Designing a minibinder against a DUF1841 domain-containing protein

The target, from an unclassified Nitrospirota bacterium: MLFDKDNQWRFTTIAKRRLETGNLEGDDALISAAMDLHPELDAMWDLGELSATPQEVNGTVVNPFIHTALHVLIEKQLLDKSPPEAVETLNVLTGRGADRHEAVHAIAAVYAELYFTSFRRGQSFEETSYIELLRQLVVSPE

The starting 73-residue minibinder: MEEEIEELEEEFQEEAEEYEQETEEDMEEAKEETGDEEEIEEIERFFLMMFAAYREFKIRKFRMFLKRLRARQ

The two are predicted to dock like this:
């Protein structure tokens, strides 16, 4: 699972390798690219297991691992166009003037809310619910 | 407009507080279903980890919504 301890260790390993001479391919390259967008988290990867705990970064509380993992997850949806509604949502938000990075964060917020809510209730993550929430995200608040 | 934004911020804060309370209740319920201290610690870790991430992204989404609202003609 993307959010488990094995995957957290992968992220801390990639954080080191991206600063060294190794080649990164596939999902590892996506992880490295997400880290490039968040230089404020660079020091957090040195914390080992604590990089998956809430940390104060520039006055905001951030879980470095989960933040970055959600970013990668949304970028994979966009790359695969699956669900296509993720691409449609990104295009609507950016077409209204939102910064792409912040639009990805807004989509990640929808995913995280549904994922965590489903987890809390012992329910499976339902893609149809995710798609509906994405549609609500772009509806004008009137 | 400032009154409307203030009301939306208050509603957001109230919803966030309700969600946090529900999360604490659900976490305690999950912990009660096991007697294993290692499993209890993992449940706490996971709930706190995910809640903090959820809150961060929820705030980011709300700020984008307010920017859109302020930009309307």

The site was largely helical. The target's Phe3, Tyr115, Phe116 and Phe119 formed an aromatic patch beside Glu113 and Arg120, and the surface continued past Ile66, His67 and His105 to a loop at Gly97 and Ala98. The binder's second helix lay along this stretch, while its first reached Phe116 and Arg120. All structures and binding effects here were predicted from computer models, and none was measured. Substitutions were always in the binder, and each variant was compared with its parent, the best design up to that point.

1. Glu22 to Ala with Asp26 to Glu was predicted to be harmful. Both original side chains had formed salt bridges with the target's Arg120. Removing one charge and lengthening the other side chain may have upset that pairing, but the variant could not be placed reliably. The starting design remained the parent.

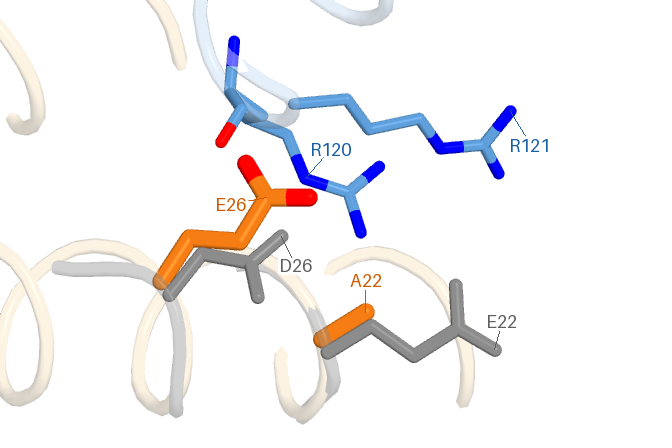
Glu22 to Ala and Asp26 to Glu, overlaid on the parent's pose near Arg120 and Arg121, with old side chains gray, new ones orange and target residues blue. Only one of the repeated predictions is pictured each time, with dashes for its possible hydrogen bonds; the text goes by what most predictions agree on, which may be fewer bonds.

2. Tyr19 to Gln, Asp26 to Asn and Arg45 to Lys together came out behind in the prediction. Tyr19 had rested against the target's Phe116 and hydrogen-bonded to Thr117 and Arg120, whereas Arg45 had no consistent partner. The new pose was uncertain, leaving the lost ring and Asp26's lost charge as plausible causes.

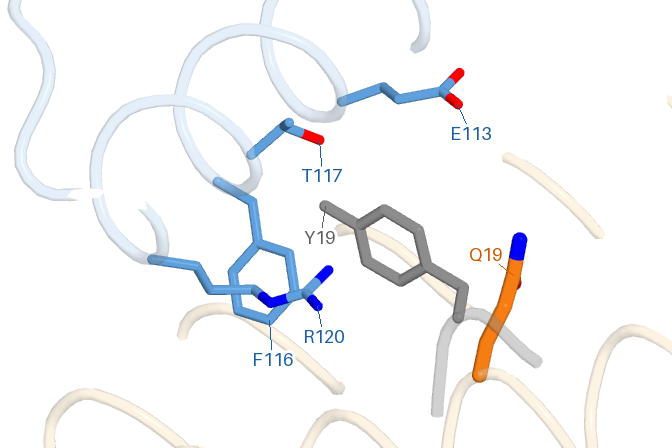
Tyr19 to Gln near the target's Glu113, Phe116, Thr117 and Arg120.

3. Arg60 to Leu with Arg68 to Leu was predicted to boost binding greatly. Arg68 had held a positive charge close to the target's Arg96; Leu68 instead nestled against Arg96, Gly97 and Ala98. Leu60 kept its predecessor's contact with the target's His105. Trading repulsion for nonpolar contact probably helped, although neither substitution was tested alone. This variant became the parent.

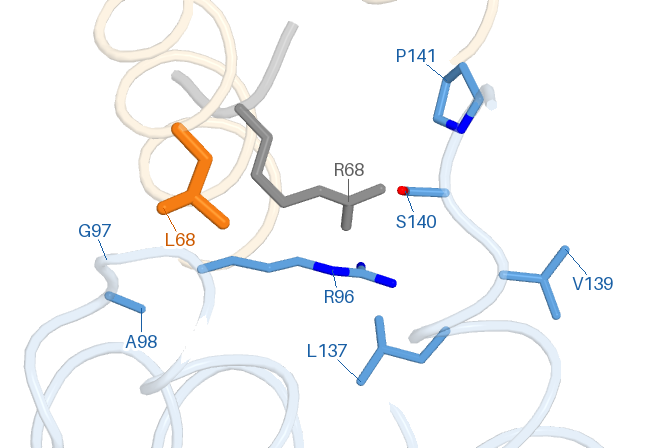
Arg68 to Leu beside the target's Arg96, Gly97 and Ala98.

4. With Glu22 to Leu and Ala52 to Ile, the design was expected to be a much weaker binder. Leu22 gave up salt bridges to the target's Arg120 and Arg121. Ala52 had sat against the target's Pro54, but the larger, branched Ile met Val61 instead, perhaps for lack of room. The parent was kept.

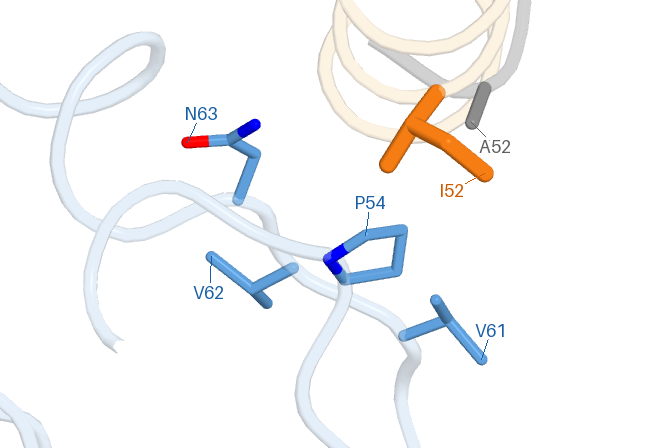
Ala52 to Ile near the target's Pro54 and Val61.

5. Glu22 to Gln, Lys61 to Arg and Met64 to Leu came out ahead in the prediction. Arg61 stayed against the target's Ala109 and Leu137 and added a salt bridge to Glu113, as did the binder's Lys58. Leu64 retained the target's Ala98 and Glu102 but left Leu93 and Ala106. Gln22 surrendered its salt bridges, so those were evidently dispensable here, possibly offset by the pairing at Glu113. All three substitutions were carried forward.

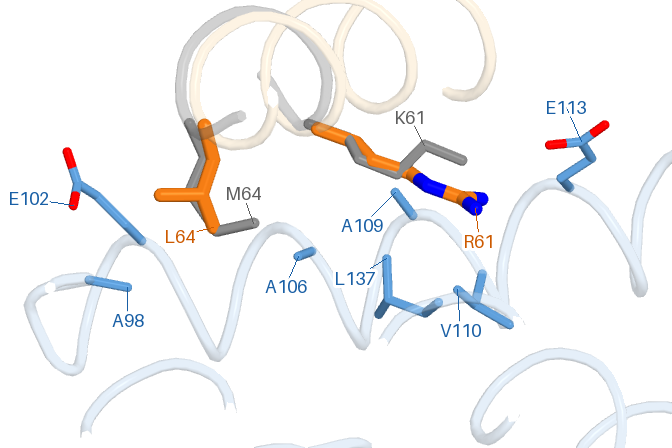
Lys61 to Arg and Met64 to Leu near the target's Ala98, Glu102, Ala109, Glu113 and Leu137.

6. Glu56 to Trp plus Phe65 to Leu was predicted to diminish binding sharply. Glu56 had lain against the target's Val62 and hydrogen-bonded to His67, while Phe65 only grazed Glu142. A bulky indole seems a poor substitute in that polar contact, though no dependable pose emerged to confirm this.

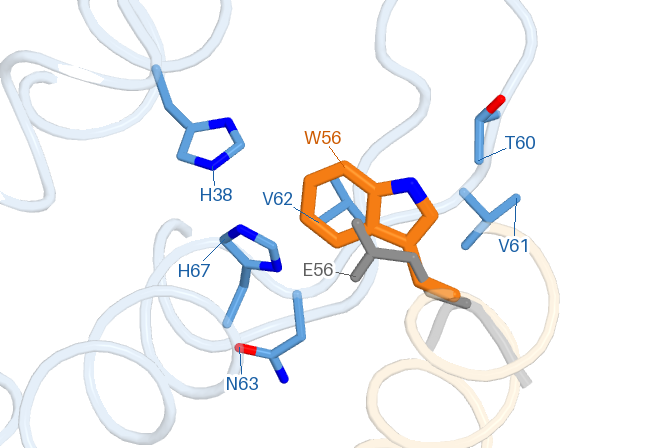
Glu56 to Trp near the target's Val62 and His67.

7. The combination of Tyr19 to Phe, Met50 to Gln and Ala53 to Val was predicted to be very harmful. Phe19 lacked the hydroxyl for hydrogen bonding and shifted to the target's Glu113. Gln50 hydrogen-bonded to Arg120 but abandoned Phe3 and Tyr115, while Val53 added contact with Phe116. The binder's Phe47 also left Phe116 and Phe119, suggesting a disturbed aromatic patch.

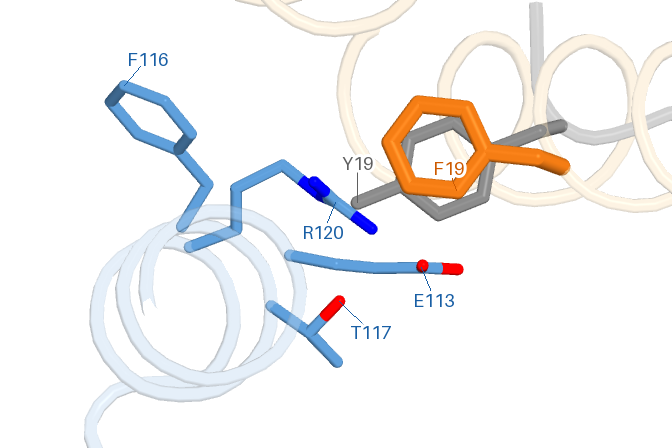
Tyr19 to Phe near the target's Glu113, Phe116, Thr117 and Arg120.

8. Gln22 to Glu, Phe46 to Leu and Met50 to Gln gave what was expected to be a weaker binder. Glu22 regained a salt bridge with the target's Arg121, but Leu46 and Gln50 both lost Phe3, and Gln50 also lost Tyr115. The restored charge apparently could not make up for thinner coverage of these rings.

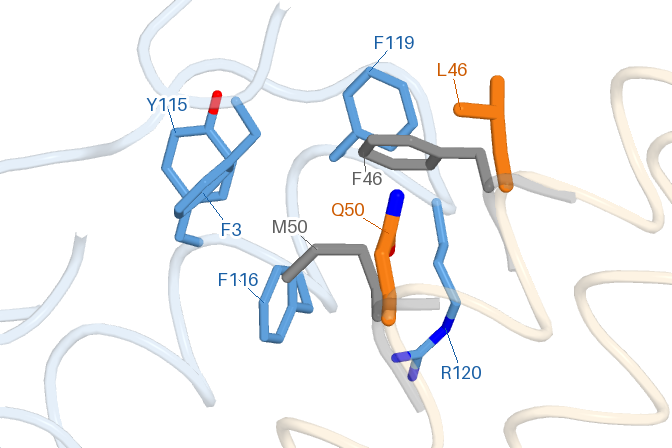
Phe46 to Leu and Met50 to Gln near the target's Phe3, Tyr115, Phe116 and Phe119.

9. Met50 to Leu, Glu56 to Thr and Lys67 to Tyr fell far behind in the prediction. The original residues had respectively covered the target's aromatic patch, hydrogen-bonded to its His67 and formed a salt bridge with its Glu102. Thr may be too short to replace Glu, and Tyr has no positive charge, but the unreliable pose left the cause unresolved.

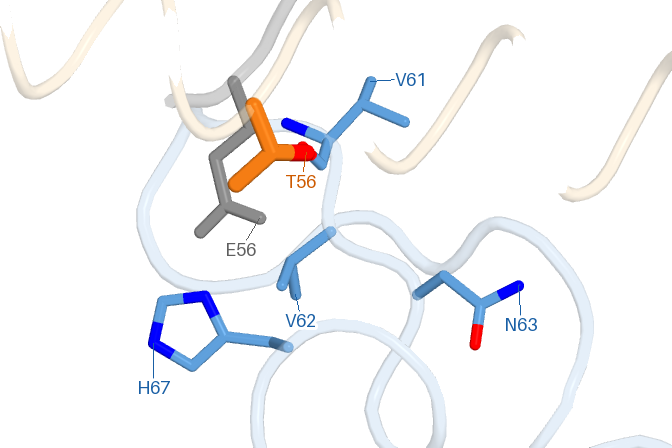
Glu56 to Thr near the target's Val62 and His67.

10. Phe46 to Ala, Glu56 to Gln and Lys67 to Phe were together predicted to be strongly harmful. Gln56 preserved the hydrogen bond to the target's His67, and Ala46 still reached Phe3 and Phe119, though with far less side chain to bury. Phe67 lost the Glu102 salt bridge and merely brushed the nearby loop. Any of these changes in charge or size could have contributed.

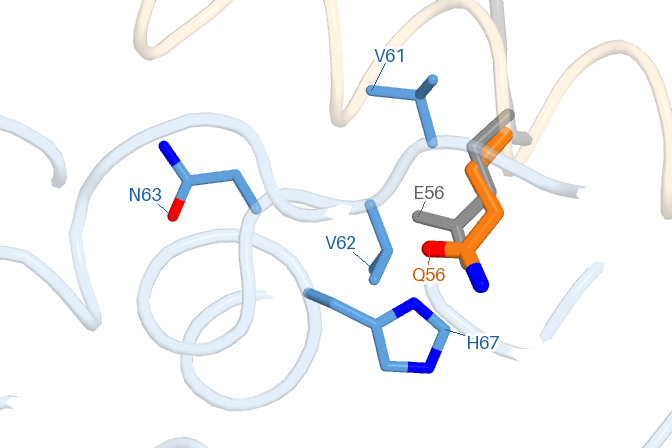
Glu56 to Gln beside the target's Val62 and His67.

11. A much weaker binder was expected from Phe46 to Ile, Phe65 to Asn and Leu68 to Ile. Ile46 kept the same partners, and Asn65 had none. Ile68 held the target's Arg96 but lost Gly97 and Ala98, hinting that leucine's shape suited the loop better. Farther away, the binder's Tyr19 lost contact with the target's Phe116 and Thr117.

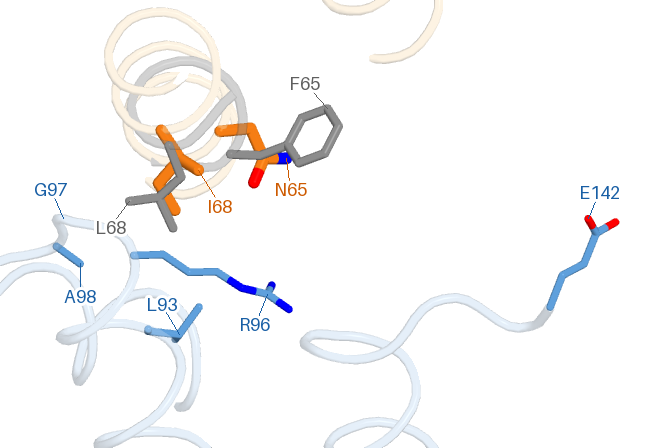
Phe65 to Asn and Leu68 to Ile near the target's Arg96, Gly97, Ala98 and Glu142.

12. Tyr19 to Phe with Tyr54 to Val was predicted to be helpful. Tyr54 had touched only the target's Glu113, whereas the compact Val54 fitted against Ala112, Glu113 and Phe116. Phe19 lost the tyrosine's hydrogen bonds but, unlike in variant 7, stayed on Phe116. Closer nonpolar packing may have outweighed those bonds, and this design became the parent.

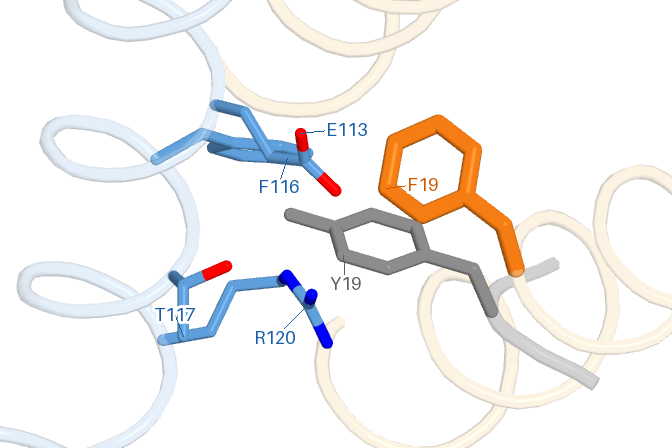
Tyr19 to Phe beside the target's Phe116, Thr117 and Arg120.

13. Phe19 to Tyr, Phe47 to Trp and Leu60 to Pro were predicted to diminish binding substantially. Tyr19 and Trp47 kept their predecessors' partners, and Tyr19 recovered no hydrogen bonds. Pro60 lost contact with the target's His105. Because proline lacks the backbone NH that a helix relies on, it may also have distorted the main binding helix.

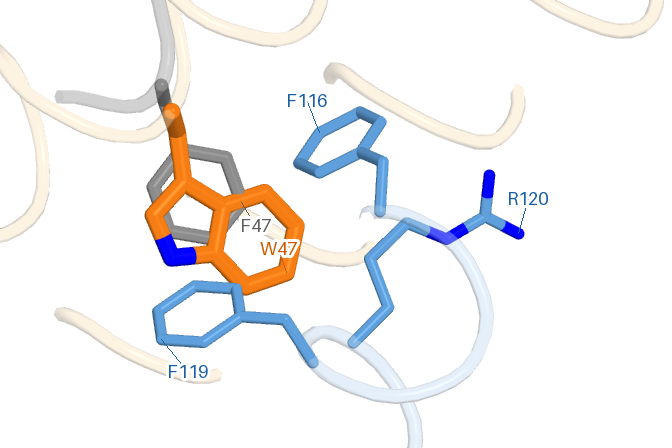
Phe47 to Trp beside the target's Phe116, Phe119 and Arg120.

14. Val54 to Arg with Leu68 to Tyr came out well behind in the prediction. Arg54 gained a salt bridge to the target's Glu113 but lost Ala112, and Tyr68 hydrogen-bonded to the backbone of Leu93. Meanwhile the binder's Phe19 and Thr23 left Phe116, and Met50 left Tyr115. The larger side chains may have made their polar contacts at the expense of packing elsewhere.

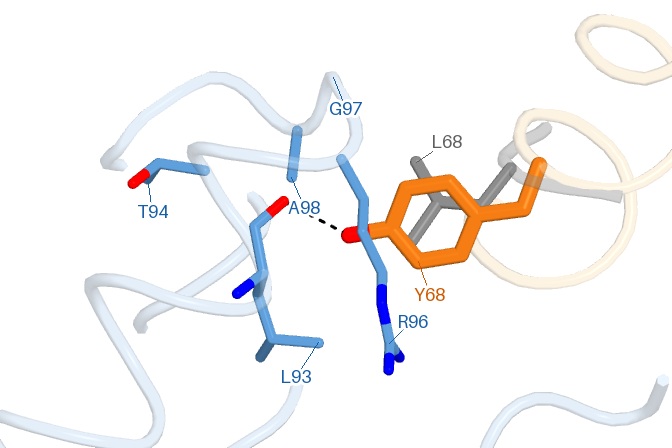
Leu68 to Tyr near the target's Leu93, Arg96, Gly97 and Ala98.

15. The prediction put Phe47 to Tyr with Met50 to Gln behind the parent. Tyr47 hydrogen-bonded to the backbone of the target's Arg120 but left Phe116 and Phe119, and Gln50 retained only Phe116. Added polarity seemed a poor match for this aromatic surface.

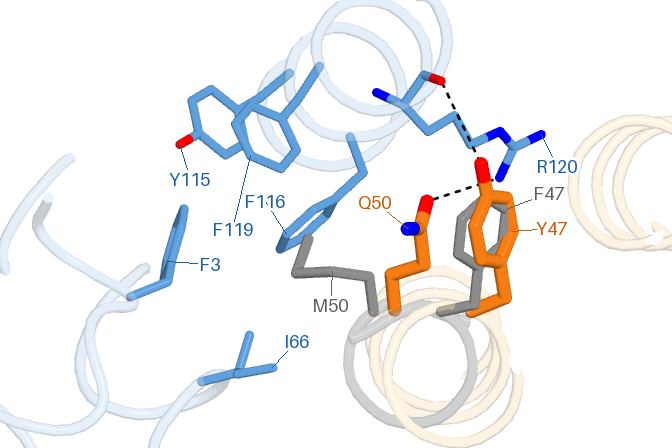
Phe47 to Tyr and Met50 to Gln near the target's Phe3, Tyr115, Phe116, Phe119 and Arg120.

16. Thr23 to Val with Met50 to Gln was predicted to be harmful. Val23 lost the threonine's contact with the target's Phe116. Gln50 hydrogen-bonded to Arg120 but again missed Phe3 and Tyr115, as it had each time. Methionine's flexible, nonpolar chain probably fitted among those rings better than an amide, though Gln50 was never tested alone.

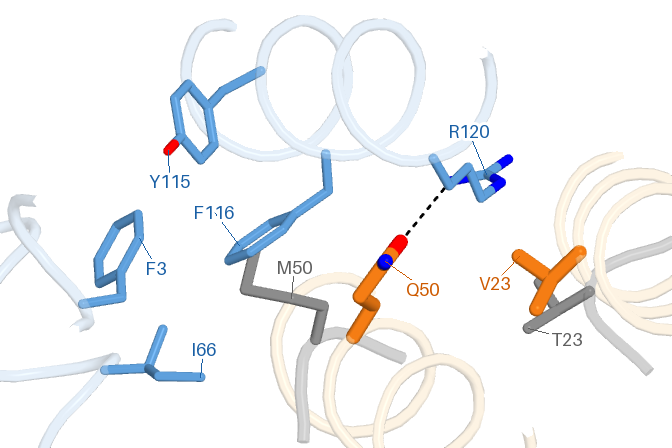
Thr23 to Val and Met50 to Gln near the target's Phe3, Tyr115, Phe116 and Arg120.

17. The variant with Phe19 to Leu, Phe47 to Trp and Leu60 to Trp was expected to be a far weaker binder. Leu19 still touched the target's Phe116 and Trp60 still touched His105, while Trp47 kept Phe119 and Arg120 but lost Phe116. These modest contact changes did not readily explain so large a drop.

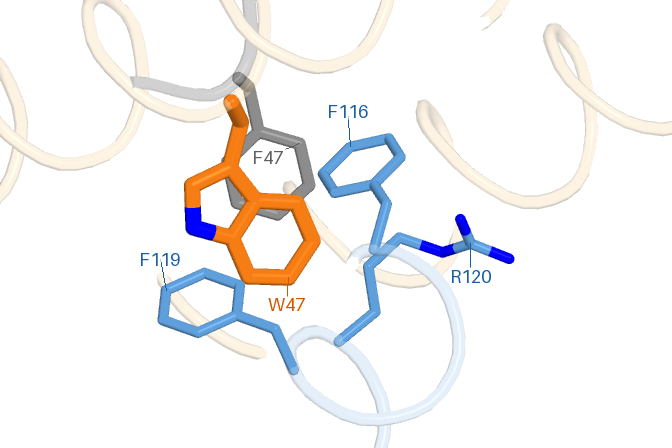
Phe47 to Trp near the target's Phe116, Phe119 and Arg120.

18. Ala53 to Met, Leu60 to Phe and Leu64 to Met were predicted to diminish binding greatly. Yet each reached more of the target: Met53 added Phe3, Leu70 and Ala112, Phe60 added His67, and Met64 added Leu93 and Ala106. The binder's Ala52 did leave the target's Pro54, so crowding is possible, but the contacts gave no clear explanation.

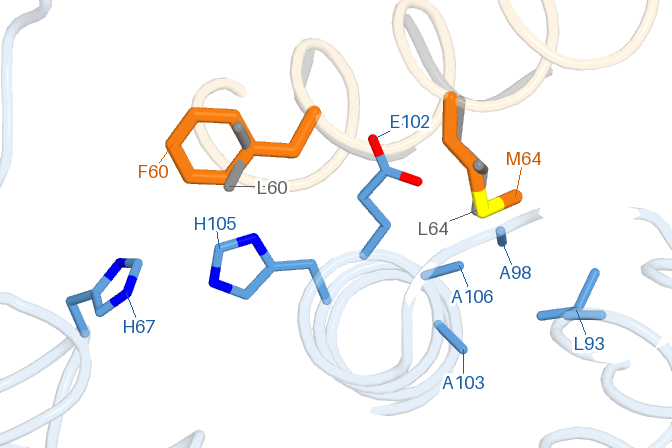
Leu60 to Phe and Leu64 to Met near the target's His67, Leu93, Glu102, His105 and Ala106.

19. Phe51 to Ile, Leu60 to Gln and Lys67 to Gln came out far behind in the prediction. Ile51 lost a marginal contact with the target's Phe116. Gln60 hydrogen-bonded to His105, and Gln67 exchanged the Glu102 salt bridge for a hydrogen bond to the backbone of Asp99. These bonds apparently did not compensate for the lost charge pair or for the binder's Phe19, Thr23 and Phe47 all leaving Phe116.

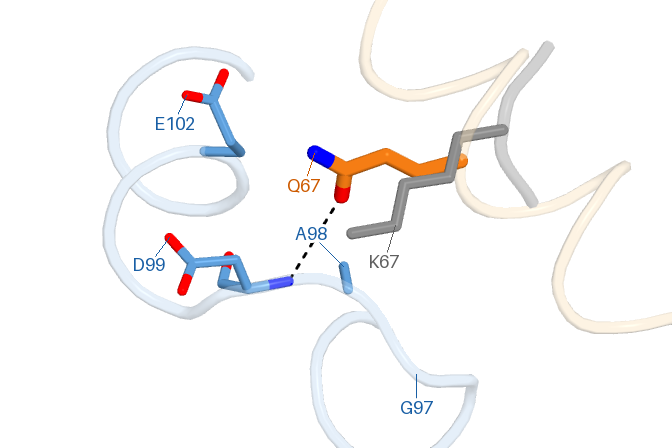
Lys67 to Gln near the target's Asp99 and Glu102.

Variant 12 was the best overall, with a confidently modelled interface and much stronger predicted binding than the starting design. It carried Phe19, Gln22, Val54, Leu60, Arg61, Leu64 and Leu68.

Its sequence: MEEEIEELEEEFQEEAEEFEQQTEEDMEEAKEETGDEEEIEEIERFFLMMFAAVREFKILRFRLFLKLLRARQ

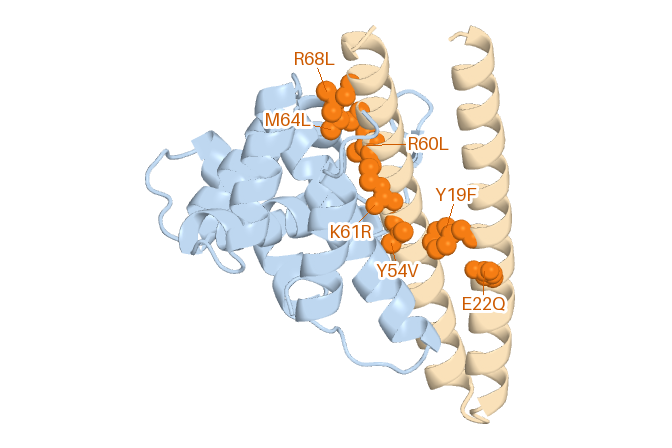
The final complex, with the target pale blue, the binder pale orange and side chains that differ from the start as orange spheres.

The predictions favored nonpolar coverage of the target's aromatic patch, supplied by the binder's Phe19, Phe46, Phe47, Met50 and compact Val54. Further along, they favored small alanines at binder positions 52 and 53 and leucines at 60, 64 and 68. The binder's Phe57, never varied, lay against the target's His67, Leu70, His105, Ala108 and Ala109. The favored polar contacts paired the binder's Asp26 with Arg120, Glu56 with His67, Lys58 and Arg61 with Glu113, and Lys67 with Glu102.

Since substitutions always came in groups, the cautions are inferences. The predictions argued against a positive charge facing the target's Arg96, polar replacements at binder positions 47 and 50, proline within the binding helix, and extra bulk at 52, 53, 56 or 60. New hydrogen bonds or salt bridges were generally not favored when packing against the target's aromatic rings was lost with them.